# Fitting a nanobody to a helix and strand of serine 3-dehydrogenase

A surface rich in charged side chains is comfortable in water, and a binder that covers it must replace the hydrogen bonds it displaces. That is the problem at this site on serine 3-dehydrogenase from Bacteroidota, where acidic helices flank a strand carrying both polar and hydrophobic groups. The binder is a 125-residue nanobody. All structures and effects described here are predictions from a model, and none has been checked by experiment.

Target sequence: MKKAIIVGTTSGIGKGLAELLVEKQYQVGITGRRTERLEALTAQKPDFYISRTFDVTDTKETSDKLDALTAELGGLDLLIICSGTGDENNGLEFAVTISRQ

Starting nanobody: QVQLVESGGGLVQTGGSLRLSCAASGRVDDLALMGWFRQAPGKEREFVSSITQSGSYTFYANSVKGRFTISRDNAKNTVYLQMNSLKAEDTAVYYCAAAEYFSRDRDSEDFYNYWGQGTQVTVSS

Folding the sequences together gives this model.
Amino acid sequence: MKKAIIVGTTSGIGKGLAELLVEKQYQVGITGRRTERLEALTAQKPDFYISRTFDVTDTKETSDKLDALTAELGGLDLLIICSGTGDENNGLEFAVTISRQ
Amino acid sequence: QVQLVESGGGLVQTGGSLRLSCAASGRVDDLALMGWFRQAPGKEREFVSSITQSGSYTFYANSVKGRFTISRDNAKNTVYLQMNSLKAEDTAVYYCAAAEYFSRDRDSEDFYNYWGQGTQVTVSS
Repeated sequence: MKKAIIVGTTSGIGKGLAELLVEKQYQVGITGRRTERLEALTAQKPDFYISRTFDVTDTKETSDKLDALTAELGGLDLLIICSGTGDENNGLEFAVTISRQ
Repeated sequence: QVQLVESGGGLVQTGGSLRLSCAASGRVDDLALMGWFRQAPGKEREFVSSITQSGSYTFYANSVKGRFTISRDNAKNTVYLQMNSLKAEDTAVYYCAAAEYFSRDRDSEDFYNYWGQGTQVTVSS
């Protein structure tokens, strides 16, 4: 099963991508600032989601937290970083390169 | 860094009630899940109950459903376990535990990152 992480500050875009990846049989780590929304997704499909609320604006800890989530998932094929303004172009290509390995 | 401190354990008669508390301190905003495990003498530590960070979702082992209620007070960063209709089989050390993530693995002790020292609950006739 392929593994993805979505780091986002907007739940609309992040939610849509998470649901699409689950339809494609990814296990998805979901993160962001909207705790109840992350919990609802995880509770609805607990075999596909692992969630944690965290604030990505703390760059010192962001890398450590992503490494820990990757270990919890058991690997990482795709990393998507969603901006709070809905700019989907800002974080996609980096994660896809890691996945091909 | 997170510290968990349990309280409220003790000796209670069969059929009685007890309320455990677990106060969390440190980086509590990083905790996605808090809950309780217990270990009876000579047995493996087993899942009892857990509650999500917002309090919106609760989970129980089948052996305690209908008798135990988990809740939390986020202003105090404290989780409670109300234990009613206690039985001899509930005798154990109860451990508060917390995890940085919420997932299907919420019943597995290996999923939890932080642990309290435990509080003894003894149910006697």

Residues are numbered sequentially along each chain, without an antibody numbering scheme. Each round edits the nanobody and compares the result with the parent sequence, the best design up to that point.

At the start, the binder's CDR1 loop forms salt bridges with target Arg52, Glu61 and Lys65. CDR2 lies against the helix carrying target Glu39. CDR3 runs along the target strand around Ser51, with binder Glu100 and Tyr101 meeting target Arg52.

## CDR1 and CDR2 near the target strand

The first round makes Asp29Ser in CDR1, and the design ranks about the same. Neither side chain keeps a steady contact with the target, which probably explains why removing the charge matters so little. The parent sequence keeps Asp29.

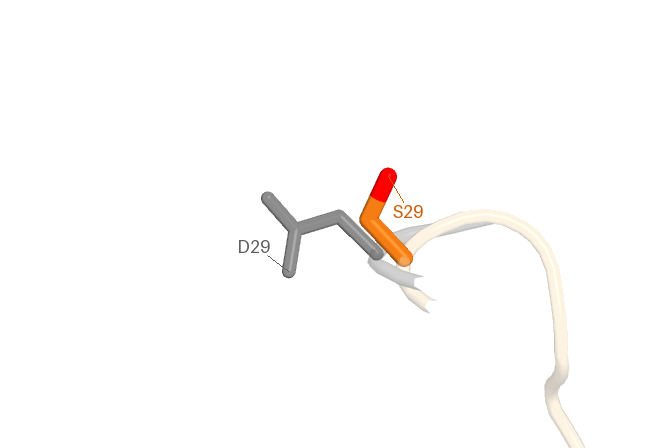
Asp29Ser, with the old side chain in gray and the new one in orange; target residues, blue in the close-ups, are too distant to be drawn here. The close-ups each come from a single predicted structure, whose polar contacts are dashed; only those that persist from model to model count as bonds in the text.

Gln53Arg, in CDR2, ranks higher. The glutamine rests against target Thr35 and hydrogen-bonds to target Thr53. Arginine gives up that bond but lies against both threonines, and the backbone hydrogen bond to target Glu39 survives. Its long aliphatic stem may cover this patch more fully, and a positive charge plausibly suits the acidic helix, although no salt bridge appears. The edit is carried forward.

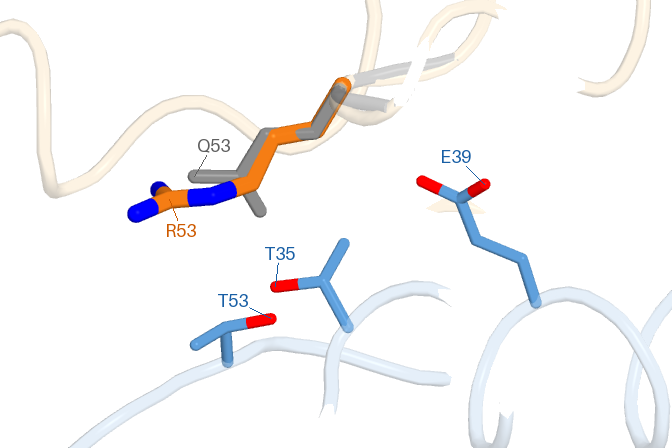
Gln53Arg with target Thr35, Glu39 and Thr53.

Back in CDR1, Ala32Asp is expected to enhance affinity. Alanine only grazes target Ser51, whereas aspartate sits against target Arg52 and Thr53 and hydrogen-bonds to both the backbone and side chain of that threonine. Binder Asp30 loses its salt bridge to Arg52, but the new contacts seem to outweigh the loss. A short carboxylate is well suited to accepting hydrogen bonds from a strand. Asp32 joins the parent sequence.

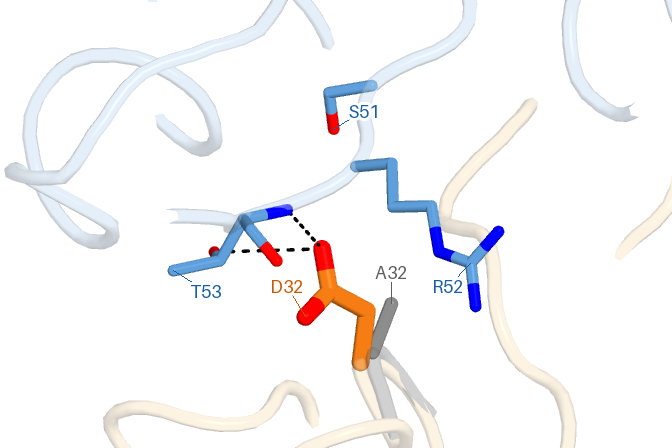
Ala32Asp with target Ser51, Arg52 and Thr53.

## CDR3 between helix and strand

With Arg104Trp, the design ranks lower. In the parent sequence, this arginine lies against target Pro46 and Asp47 and forms a salt bridge with the aspartate. Tryptophan retains only the proline contact. An aromatic ring can stack well on proline, but here that apparently does not repay the loss of a charged partner for Asp47.

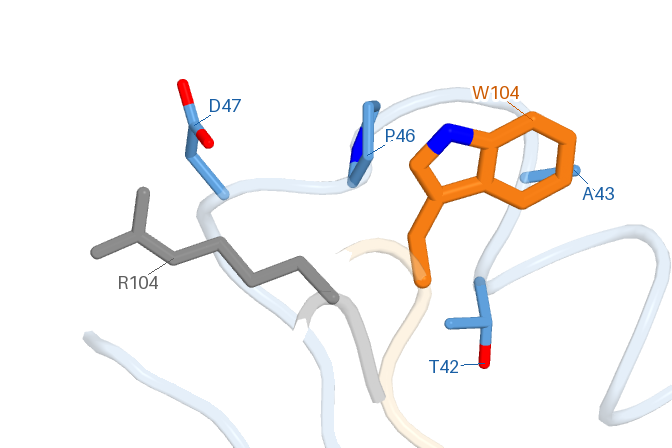
Arg104Trp with target Thr42, Ala43, Pro46 and Asp47.

Arg104Pro also ranks worse. Proline touches target Thr42 and Pro46, and the Asp47 salt bridge again disappears. The effects spread along the loop: binder Ser103 leaves target Ile50, and binder Asp105 comes near the similarly charged Asp47. Binder Arg106 gains a salt bridge with target Glu72, which seems insufficient compensation. Arg104 stays.

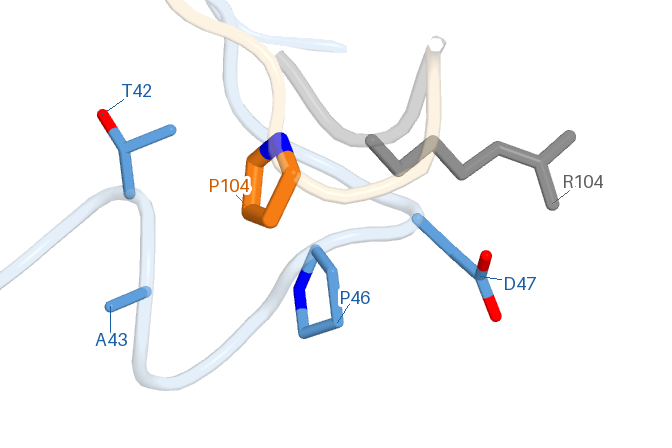
Arg104Pro with target Thr42, Ala43, Pro46 and Asp47.

The next round, Phe102Val, is expected to reduce affinity. Phenylalanine leans on target Glu39 and Thr42 in the helix while its backbone hydrogen-bonds to the backbone of target Ser51 in the strand. Valine preserves the backbone bond but loses the helix contacts, probably because it is too short to reach. Phe102 remains.

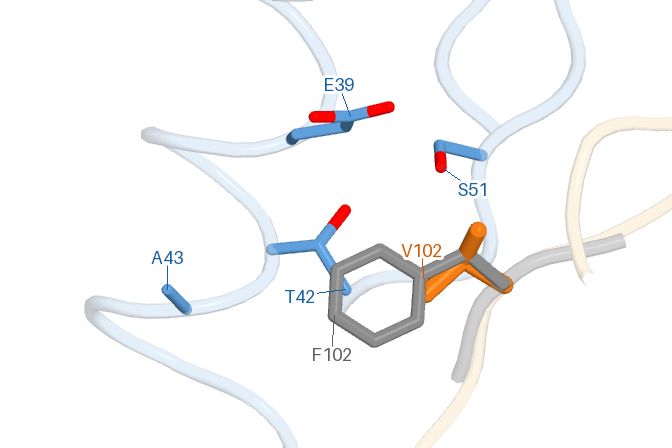
Phe102Val with target Glu39, Thr42, Ala43 and Ser51.

## Contacts across the three loops

Tyr57Lys, in CDR2, ranks far lower. The tyrosine lies across target Glu39, Ala40 and Ala43, where the small alanines offer a shallow surface for a flat ring. Lysine might seem a natural partner for the glutamate, yet the model cannot place this variant reliably, so its contacts are unknown. Loss of the ring is a likely cause, and the edit is dropped.

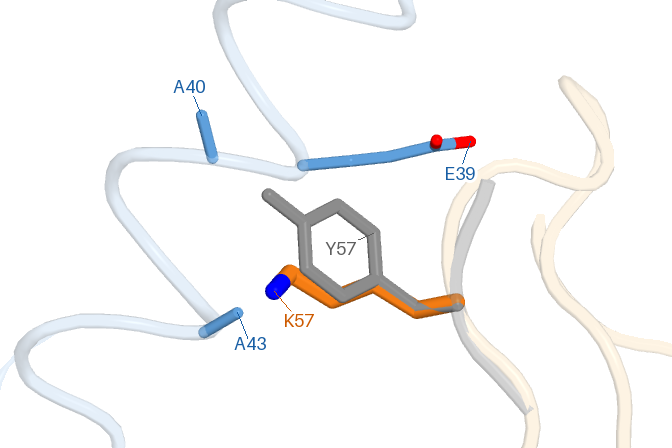
Tyr57Lys, laid onto the pose of the parent sequence, with target Glu39, Ala40 and Ala43.

In CDR3, Ser103Met ranks worse. Serine touches target Ile50, and methionine keeps that contact while also reaching target Glu72. Added contact is therefore no guarantee of improvement. The contacts alone do not explain the result, though a long side chain may restrict how the loop settles. The parent sequence is unchanged.

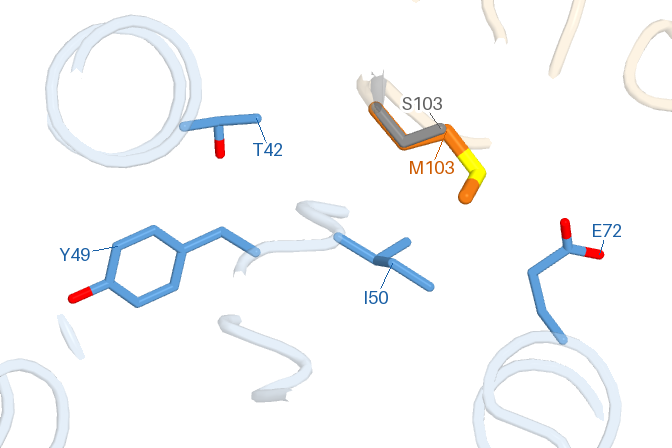
Ser103Met with target Thr42, Tyr49, Ile50 and Glu72.

A large drop in rank follows Thr52Leu in CDR2. Binder Thr52 both touches and hydrogen-bonds to target Glu39. Leucine is bulkier and has no hydroxyl, so it would be expected to crowd the carboxylate while depriving it of a donor. This remains an inference, since the model finds no dependable binding arrangement for the variant. Threonine is retained.

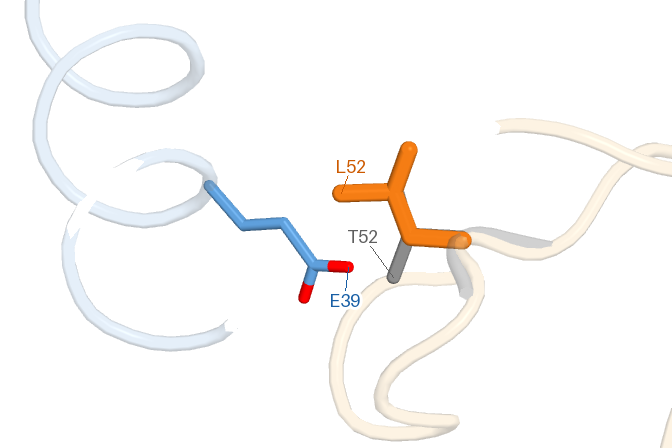
Thr52Leu, laid onto the pose of the parent sequence, with target Glu39.

Asp30His, in CDR1, ranks lower. The aspartate has mixed surroundings, with a salt bridge to target Lys65 and the negative charge of target Glu61 close by. Histidine removes both the attraction and the repulsion, and merely brushes target Arg52, Glu61 and Lys65. The salt bridge seems to be worth more than the repulsion costs, and Asp30 stays.

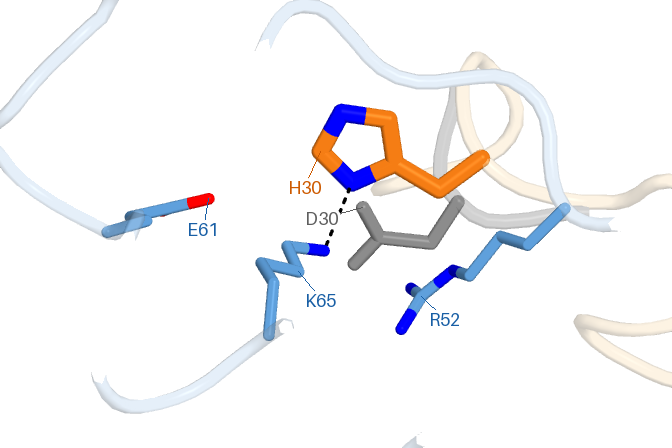
Asp30His with target Arg52, Glu61 and Lys65.

## The helix face around target Glu39

Phe102Met is expected to reduce affinity sharply. Methionine keeps the backbone bond to target Ser51 and the contact with Thr42, but loses Glu39. A flexible chain is probably a poor substitute for a broad, rigid ring. The contacts do not explain why it costs more than valine, which retains less. The edit is discarded.

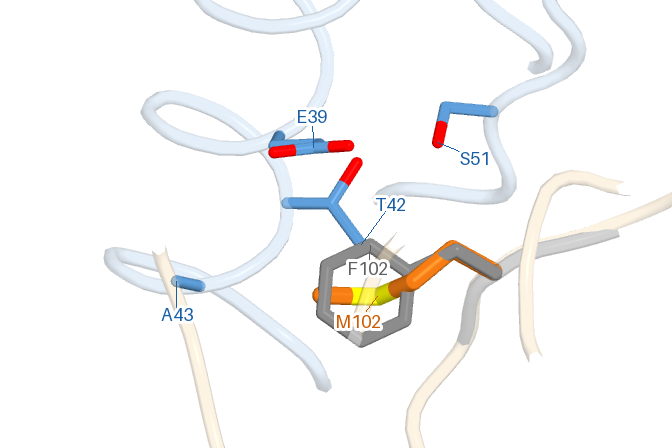
Phe102Met with target Glu39, Thr42, Ala43 and Ser51.

Arg53Gly ranks much worse. The backbone hydrogen bond to target Glu39 persists, but without a side chain nothing at this position covers target Thr35 and Thr53. Together with the earlier gain over glutamine, this suggests that covering the threonines matters. Glycine may also loosen CDR2. The parent sequence keeps Arg53.

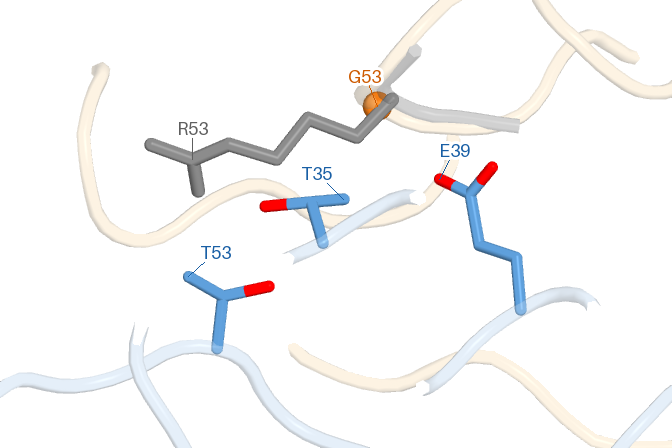
Arg53Gly with target Thr35, Glu39 and Thr53.

One position along, Ser54Gly also ranks far lower. Serine touches target Glu36 and hydrogen-bonds to target Glu39 through both its backbone and its hydroxyl. Glycine offers only the backbone bond. A carboxylate can accept several hydrogen bonds, and once partly shielded from water it probably depends on those that CDR2 supplies. Ser54 is kept.

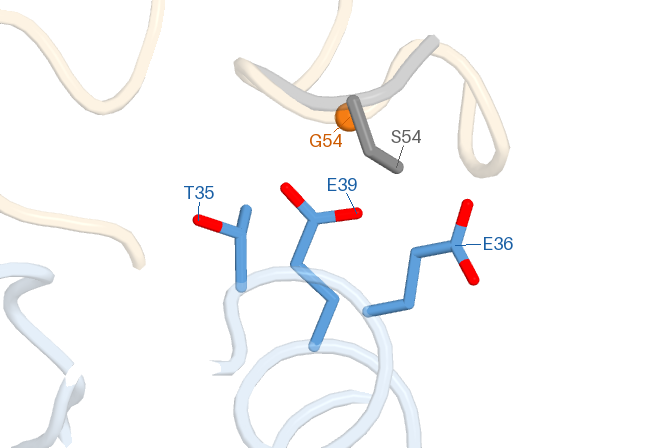
Ser54Gly with target Thr35, Glu36 and Glu39.

With Phe102Leu, predicted affinity falls. Leucine touches target Glu39 and Thr42 and keeps the backbone bond to Ser51, just as phenylalanine does, so the list of partners does not account for the difference. Since valine, methionine and leucine all fall short, the ring's size and flatness probably matter beyond hydrophobicity alone. Phenylalanine stays.

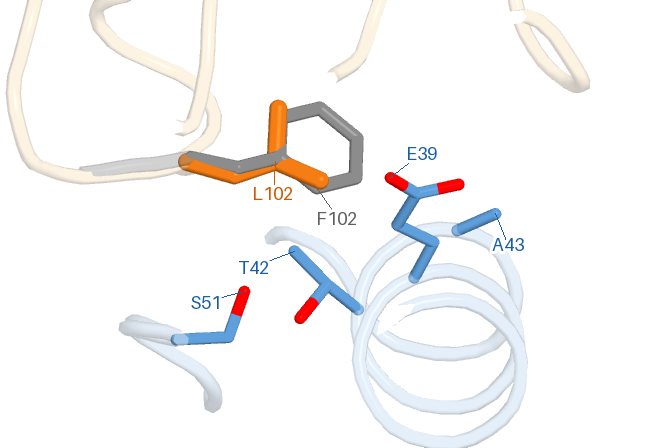
Phe102Leu with target Glu39, Thr42, Ala43 and Ser51.

Tyr57Asn ranks much lower. Asparagine makes only glancing contact with target Glu39 and Ala43 and none with Ala40. A small polar amide appears unable to cover the stretch of helix that lies under the tyrosine, and it is not adopted.

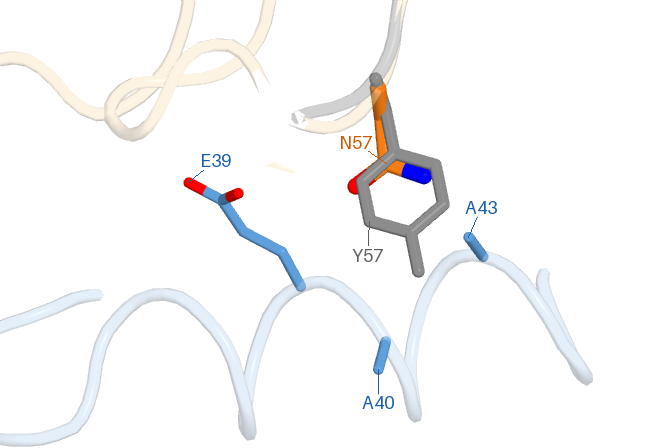
Tyr57Asn with target Glu39, Ala40 and Ala43.

For Tyr57Thr, the expected loss of affinity is likewise large. Threonine holds no lasting contact with the target. Binder Ser56 gains a hydrogen bond to target Glu39 and binder Asp30 recovers its salt bridge with target Arg52, but these do not rescue the design. All the replacements at position 57 point to a need for broad aromatic coverage, so tyrosine remains.

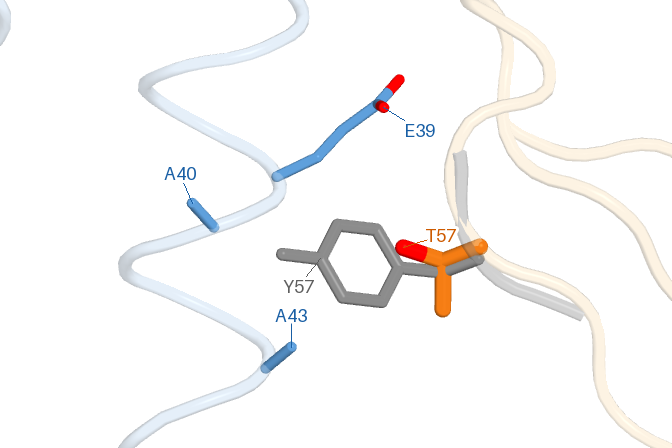
Tyr57Thr with target Glu39, Ala40 and Ala43.

## CDR3 beside target Ile50

Ser103Gly ranks higher. Glycine gives up serine's contact with target Ile50 and only skims Thr42, Pro46 and Tyr49, but its neighbors rearrange. Binder Phe102 gains a further hydrogen bond, through its backbone, to target Ser51. Binder Arg104 loses its contact with Pro46 and its salt bridge to Asp47, and now hydrogen-bonds to target Gln27, despite approaching the positive Lys3.

Glycine allows backbone angles that other residues resist, so the likely benefit is room for CDR3 to settle differently along the strand. That reading also fits the poorer showing of methionine. Gly103 enters the parent sequence.

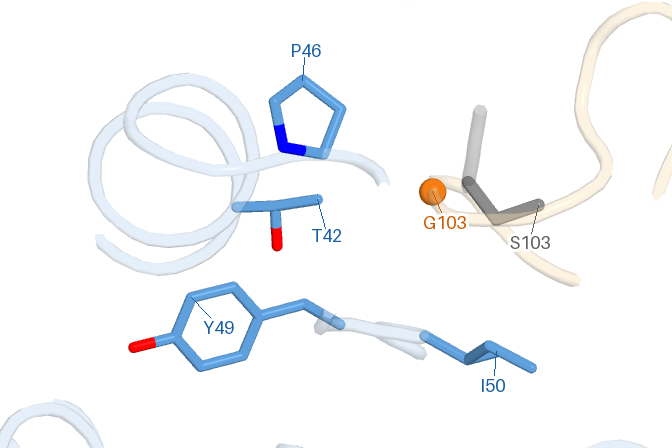
Ser103Gly with target Thr42, Pro46, Tyr49 and Ile50.

Against this new parent sequence, Gly103Gln ranks worse. Glutamine touches target Ile50 and hydrogen-bonds to Glu72. Binder Tyr101 also gains a bond to the backbone of target Leu69, and binder Phe102 reaches target Ala43. However, Phe102 loses its extra bond to Ser51, and binder Arg104 leaves Gln27 and Lys3 to return to Pro46. This reversal supports the idea that a side chain here obstructs the preferred loop shape. Gly103 is retained.

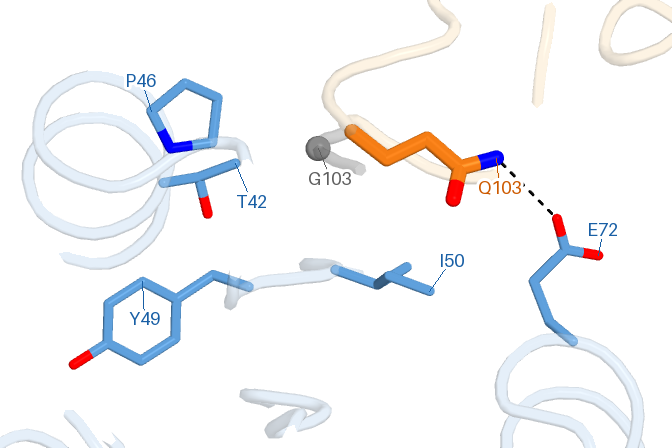
Gly103Gln with target Thr42, Pro46, Tyr49, Ile50 and Glu72.

## The assembled interface

The best design overall carries Ala32Asp/Gln53Arg/Ser103Gly. It ranks far better than the starting nanobody, and its interface is predicted with confidence.

Final nanobody: QVQLVESGGGLVQTGGSLRLSCAASGRVDDLDLMGWFRQAPGKEREFVSSITRSGSYTFYANSVKGRFTISRDNAKNTVYLQMNSLKAEDTAVYYCAAAEYFGRDRDSEDFYNYWGQGTQVTVSS

In this model, binder Arg104 lies among target Gln27, Asp47, Ile50 and Leu73, with hydrogen bonds to the backbone of Pro46, Tyr49, Glu72 and Leu73. Binder Arg106 now supplies the salt bridge to Asp47, and binder Phe111 rests against Glu72.

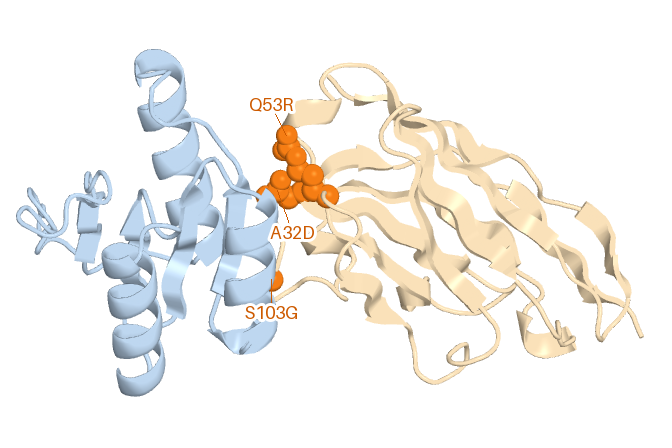
The final complex, with the target in pale blue, the binder in pale orange and the side chains that differ from the start as orange spheres.

## What this target wants from a binder

On the helix, the predictions favor small hydroxyl side chains at binder positions 52 and 54 to hydrogen-bond with target Glu39. They favor aromatic rings at 57 and 102 to cover the surrounding surface, and arginine at 53 to lie across target Thr35 and Thr53.

Along the strand, they favor aspartate at binder position 32 for hydrogen bonds to target Thr53, and glycine at 103, apparently to let Phe102 and Arg104 settle. Binder Glu100 and Tyr101 hold target Arg52 in both the starting and final models, though neither is tested by an edit. Aspartate is preferred to histidine at 30, while 29 tolerates serine.

The predictions argue against replacing the rings with nonaromatic side chains, removing the hydroxyls around target Glu39, shrinking binder Arg53 to glycine, or putting tryptophan or proline at 104. They also discourage a long side chain at 103, where extra contacts seem to come at the expense of the loop's fit.